User: The target is an immunity repressor.

Target sequence: MPQTYIKPTTTIEAYATYRLGRKVTVEEAATSLGLSRTQYWNRRTEEKIGADHVLRAAHYFGLNPVQALVEMGCIPLATLRECVAAWDAEWDAKD

Starting binder: PNLSHAPAILLVIQIFPDGPDVLKAAAEIAISYLKEVKKEAKKGNKKAKKILKKFEKFGKRLEKFSKDDPEMKKIYERYVKALKKVLKQ

A model of the two together, with the target as the first chain:
Amino acid sequence: MPQTYIKPTTTIEAYATYRLGRKVTVEEAATSLGLSRTQYWNRRTEEKIGADHVLRAAHYFGLNPVQALVEMGCIPLATLRECVAAWDAEWDAKD
Amino acid sequence: PNLSHAPAILLVIQIFPDGPDVLKAAAEIAISYLKEVKKEAKKGNKKAKKILKKFEKFGKRLEKFSKDDPEMKKIYERYVKALKKVLKQ
Repeated sequence: MPQTYIKPTTTIEAYATYRLGRKVTVEEAATSLGLSRTQYWNRRTEEKIGADHVLRAAHYFGLNPVQALVEMGCIPLATLRECVAAWDAEWDAKD
Repeated sequence: PNLSHAPAILLVIQIFPDGPDVLKAAAEIAISYLKEVKKEAKKGNKKAKKILKKFEKFGKRLEKFSKDDPEMKKIYERYVKALKKVLKQ
């Protein structure tokens, strides 16, 4: 039963700061996941932040979820390209 | 609402076909788009109509994963309830 375990290469608050152009605090990152600051900090320290958390944070901050997953390193670019090609063919199929 | 983020969720569930944590997150997020996607589909937006059909299909996939996962079952029930509500409108 495969699951994604590719861990992000940066923190949620660092990524959101970059994309929003304003400081995003650890507290805001925790809030984006529905966690206390302590719960979020513990998960980060234990390397338990994964693609599901990145997805939830991107939604909270109004960021593109696919872009966030790719830029934070949770999706290999080659995998994305394969899926996008199949996706585009399906969307361009007859109405 | 940014309609491009709704199909991004659908792409995520295609990329992670067997990732329960990602699928749970995607399902809960998809619920938040259903009302706006239905609204755009009613306006005649063809992309929104396709998105809505794909969210219906996703519900069938969630049912599959809900049989052995109580957390997924709760999410699935919320998802189907929300979907039925918007399809009636």

Expert: The structures and binding effects here are model predictions, so experiments could show something different.

User: The first mutant has Q14F and G19D. In the binder's first helix, Q14 grazes the target's C83, A86 and W87, while G19, in a loop, brushes its Q3. What happens?

Expert: Predicted affinity increases, making this the best design so far. F14 packs against C83, A86, W87 and E90, while D19 only skims T4. The ring probably covers this largely nonpolar patch better than glutamine, though the two mutations are not tested separately.

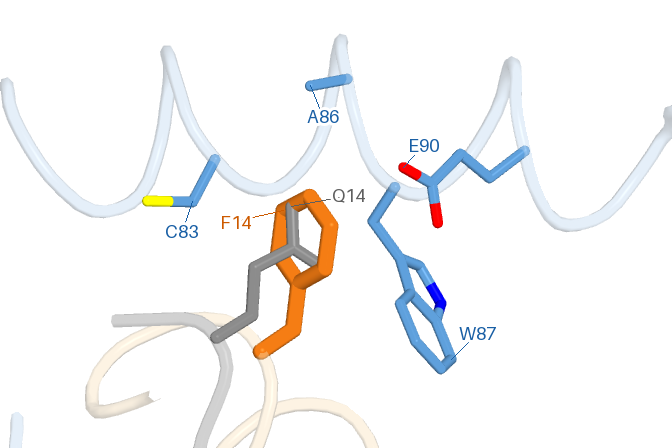
Q14F beside the target's C83, A86, W87 and E90, with the old side chain gray, the new one orange and target residues blue. Dashes in these pictures mark polar contacts in a single prediction; the discussion ignores those that don't recur across predictions.

User: What about V12K with E28D? V12 rests on the target's L55 and L69, and E28, in helix 2, forms a salt bridge with its R56.

Expert: This mutant scores far below the best design so far, and the model cannot place it reliably. With no contacts to read, I can only infer that a charged lysine suits those leucines poorly, or that the shorter aspartate struggles to reach R56.

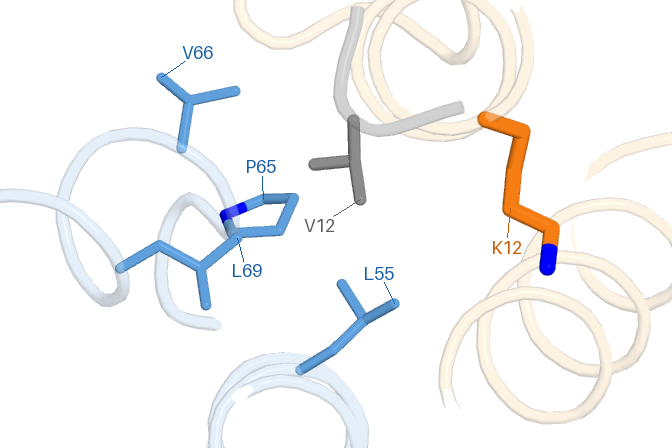
V12K laid onto the earlier design's pose, near the target's L55, P65, V66 and L69.

User: Next are L10R and F14M. L10 touches the target's W91, and F14 covers C83, A86, W87 and E90.

Expert: The pair is expected to hurt, so it is dropped. R10 makes a salt bridge with E90, but M14 keeps only W87. The new charge pair apparently cannot make up for the lost nonpolar packing.

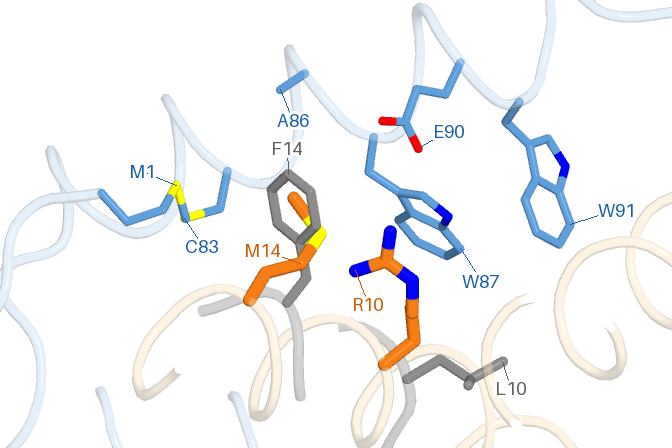
F14M and L10R with the target's C83, A86, W87, E90 and W91.

User: And K50E with I51L, in helix 3? Both original residues lie against the target's W91, and K50 also hydrogen-bonds to its backbone.

Expert: That mutant is predicted to bind worse. Neither new residue holds a steady contact with the target. Glutamate cannot donate lysine's hydrogen bond and may be repelled by the target's acidic tail, while leucine's different branching may fit W91 less well.

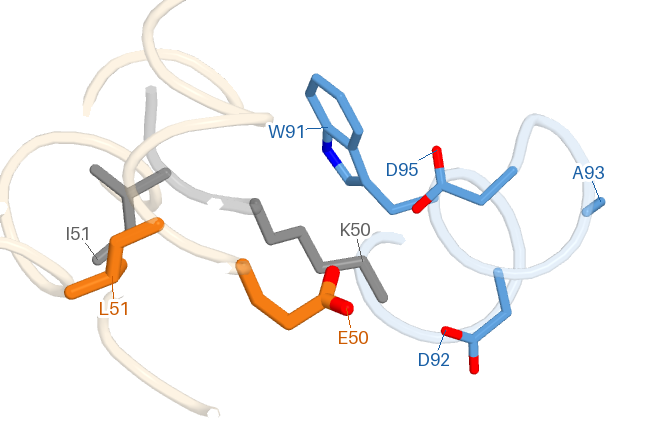
K50E and I51L near the target's W91, D92, A93 and D95.

User: How do A8G and K54H fare? A8 sits against the target's P65, and K54 against its W91.

Expert: They score above the best design so far and are both carried forward. G8 only brushes P65 and V66, while H54 contacts W87 as well as W91. A flat ring may suit these tryptophans, although glycine could also contribute by leaving more room.

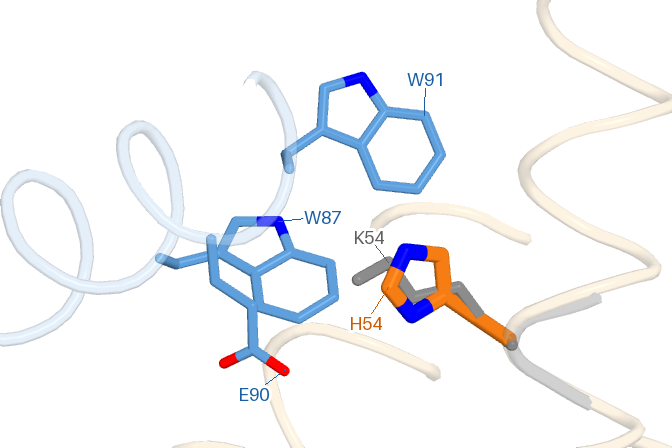
K54H beside the target's W87, E90 and W91.

User: Suppose we add I9E and I51S. I9 contacts the target's P65, and I51 its W91.

Expert: Predicted affinity decreases sharply, and the binder shifts position. E9 only grazes N64 and V66, S51 has no stable contact, and the binder's L10 and L11 lose W87 and V66, respectively. Making both hydrophobic positions polar probably loosens the fit.

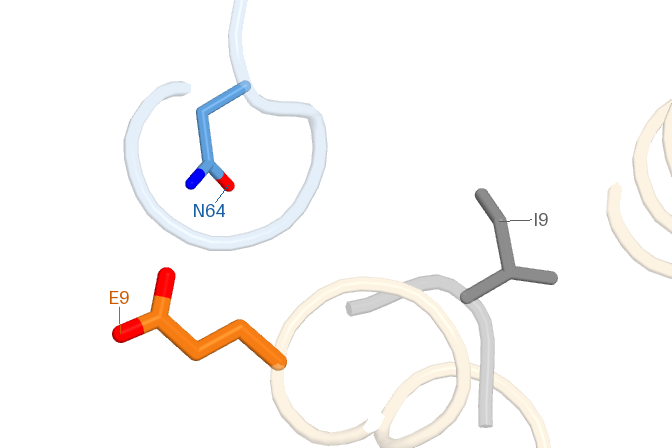
I9E near the target's N64, with the old binder laid onto the new pose.

User: What of F16Y and A25D? F16, in the loop after helix 1, touches the target's Y5, A51 and I75. A25, in helix 2, touches its R56.

Expert: The mutant is predicted to bind much worse. Y16 keeps A51 and I75 and trades Y5 for T4. D25 gains a salt bridge with R56 but sits close to the target's D52. Repulsion there, or the cost of accommodating tyrosine's hydroxyl, may outweigh the gain.

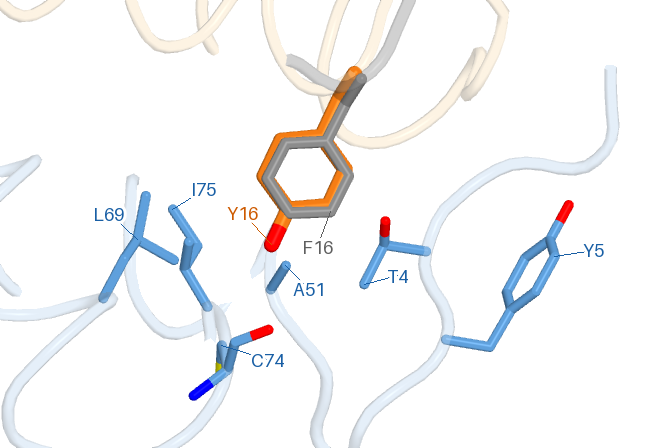
F16Y among the target's T4, Y5, A51, L69, C74 and I75.

User: Now V12I and I29R. V12 meets the target's L55 and L69, and I29, in helix 2, meets L55 and H59.

Expert: These are expected to hurt badly, and no dependable pose emerges. Arginine puts a charge beside L55 and near the target's positive R56, which may be unfavorable. Position 12 might also lack room for anything larger than valine, but neither mutation is isolated.

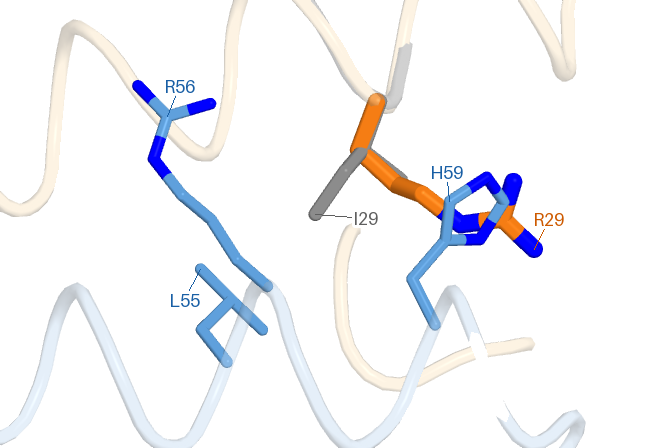
I29R laid onto the earlier design's pose, beside the target's L55, R56 and H59.

User: What do P7K and I9L do? Both are in helix 1, where P7 has no lasting target contact and I9 touches P65.

Expert: Predicted affinity increases, and this becomes the best design so far. K7 lies against W91, L9 contacts L55 instead of P65, and the binder's K53 gains a hydrogen bond to the backbone of D95. Lysine's long chain can cover part of a tryptophan ring, and leucine keeps position 9 hydrophobic, so either may help.

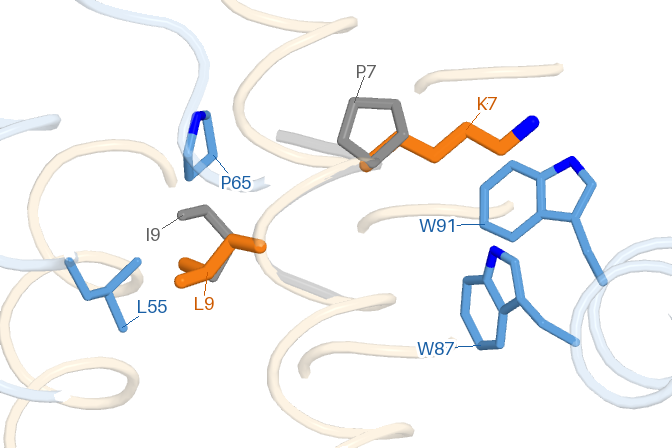
I9L and P7K with the target's L55, P65, W87 and W91.

User: Then K7R with L11M? K7 rests on the target's W91, and L11 on its V66 and W87.

Expert: The mutant scores about level with the best design so far, which stays in place. R7 adds W87 and a salt bridge with D88, and M11 keeps leucine's partners, but the binder's K53 loses its hydrogen bond to D95. Both swaps preserve the side chain's character, and the gains and losses may cancel.

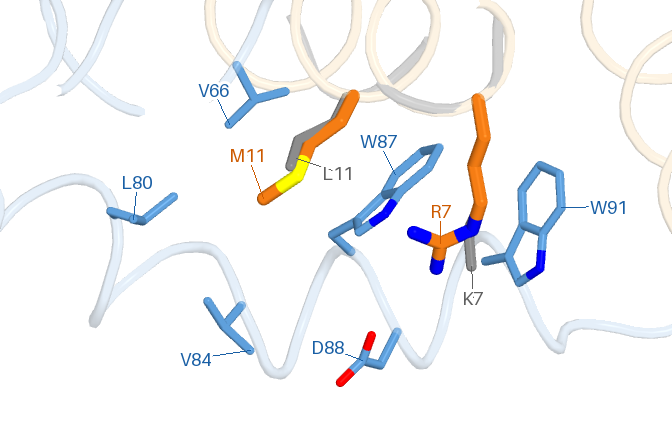
L11M and K7R near the target's V66, L80, V84, W87, D88 and W91.

User: How about L10F and I15L? L10 now touches the target's W87, and I15, in the same helix, its I75 and C83.

Expert: This one is predicted to bind worse. F10 contacts W91 instead of W87, and L15 keeps the same partners. The binder's K50 and K53 lose their hydrogen bonds to the target's backbone, though H54 gains one. The bulkier ring may disturb the fit around W91.

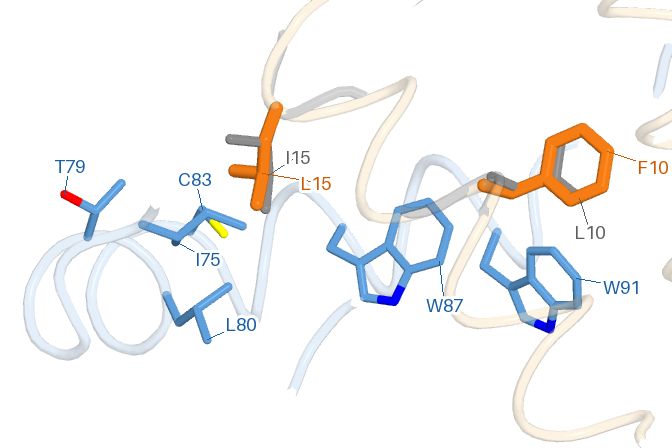
I15L and L10F with the target's I75, T79, L80, C83, W87 and W91.

User: Next come G8N and K24E. G8 skims the target's P65 and V66, and K24, in helix 2, skims its R56.

Expert: Predicted affinity decreases. N8 presses against P65, but the binder's H5 loses L63, N64 and P65, while E24 still only grazes R56. A larger residue at position 8 may push the start of helix 1 away.

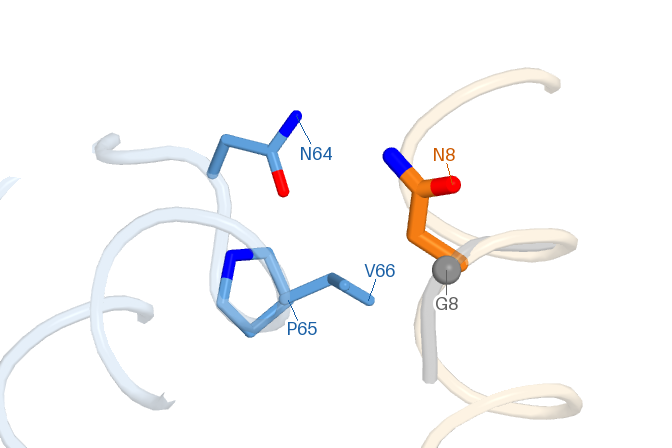
G8N beside the target's N64, P65 and V66.

User: And L11P with F16L? L11 contacts the target's V66 and W87, and F16 its A51 and I75.

Expert: The mutant scores far below the best design so far. P11 makes no steady contact, and L16 keeps I75 but swaps A51 for Y5. The binder's L9 and V12 both leave L55, and V12 also leaves L69. Proline probably distorts helix 1, which would explain why its neighbors let go.

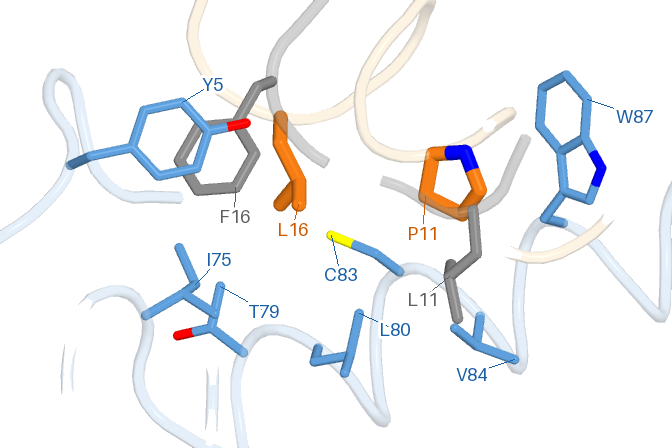
F16L and L11P with the target's Y5, I75, L80, C83, V84 and W87.

User: What about I29L and I51V? I29 lies on the target's L55 and H59, and I51 on its W91.

Expert: They are expected to hurt. Both new residues keep the same partners, and the binder's Y33 even gains a hydrogen bond to H59. The contacts do not explain this result, though isoleucine's exact shape may matter.

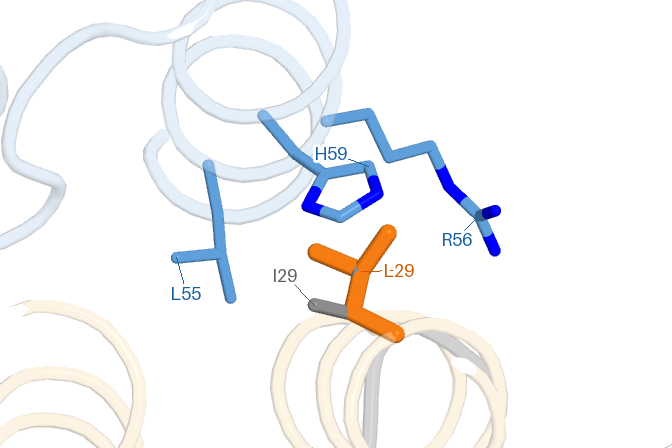
I29L beside the target's L55, R56 and H59.

User: Consider P17G and H54A. The loop residue P17 has no stable target contact, while H54 touches E90 and W91.

Expert: The mutant is predicted to bind worse. G17 makes no steady contact either, and A54 hardly reaches W91. The binder's K50 gains a salt bridge with D95 as K53 loses its hydrogen bond there. Removing the ring probably costs packing, and glycine may loosen the loop.

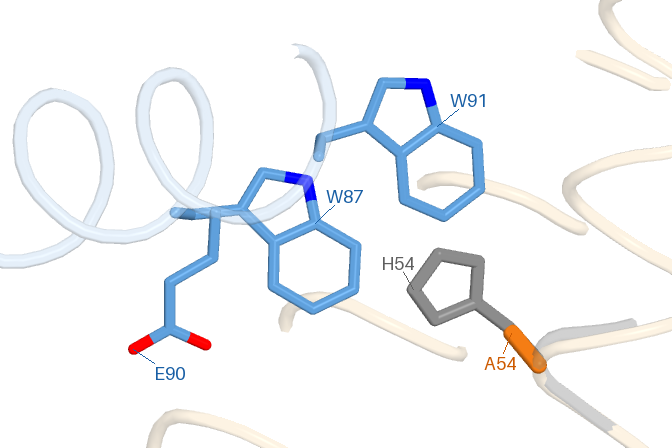
H54A near the target's W87, E90 and W91.

User: What happens with H5T and I29S? H5, early in helix 1, covers the target's L63, N64 and P65, and I29 meets its L55 and H59.

Expert: Predicted affinity decreases steeply. T5 retains only P65, and S29 hydrogen-bonds to H59 but gives up L55. The binder's V12 also loses L55, and I15 loses I75. The smaller side chains likely sacrifice more packing than a hydrogen bond repays.

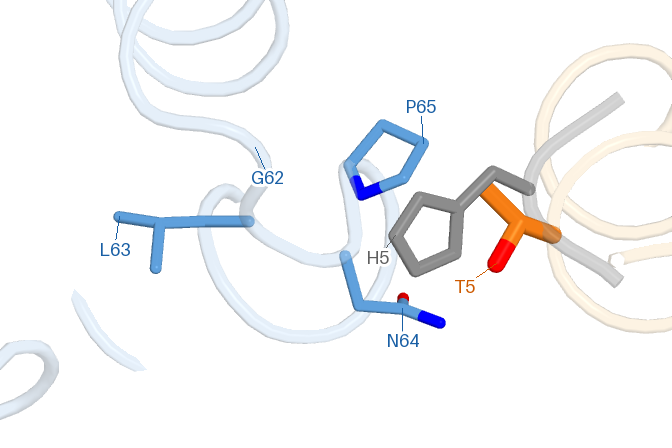
H5T beside the target's G62, L63, N64 and P65.

User: Which design is best overall?

Expert: It is the one carrying P7K, A8G, I9L, Q14F, G19D and K54H. It is predicted to bind far better than the starting binder, and its modelled interface is confident.

Final sequence: PNLSHAKGLLLVIFIFPDDPDVLKAAAEIAISYLKEVKKEAKKGNKKAKKILKHFEKFGKRLEKFSKDDPEMKKIYERYVKALKKVLKQ

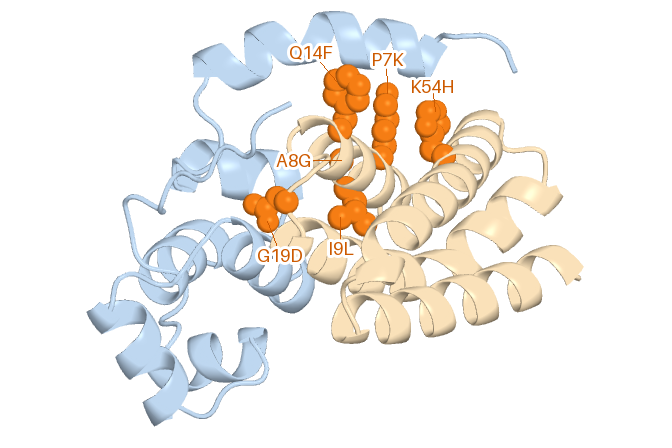
The final complex, with the target pale blue, the binder pale orange and side chains that differ from the start as orange spheres.

User: So what does this target want from a binder?

Expert: The predictions favor closely fitted hydrophobic side chains along helix 1 and the loop after it. That means L9 and V12 at the target's L55, with V12 also reaching L69, then L10 and L11 at W87, F14 across C83, A86 and W87, and I15 and F16 at I75. Methionine appears tolerated at position 11. Near the target's P65, they favor H5 and very little bulk at position 8.

In helix 2, they favor I29 against the target's L55 and H59, a small uncharged residue at position 25, and keeping E28 paired with R56. The target's W91 suits a long basic residue at position 7, along with K50, I51 and the ring of H54.

The predictions disfavor proline in the middle of helix 1, charged or small polar residues in place of hydrophobic contacts, and added negative charge near the target's D52 or acidic tail. A new salt bridge does not guarantee a gain, and even conservative swaps can lower predicted affinity. Because the mutations come in pairs, each preference at a single position remains an inference.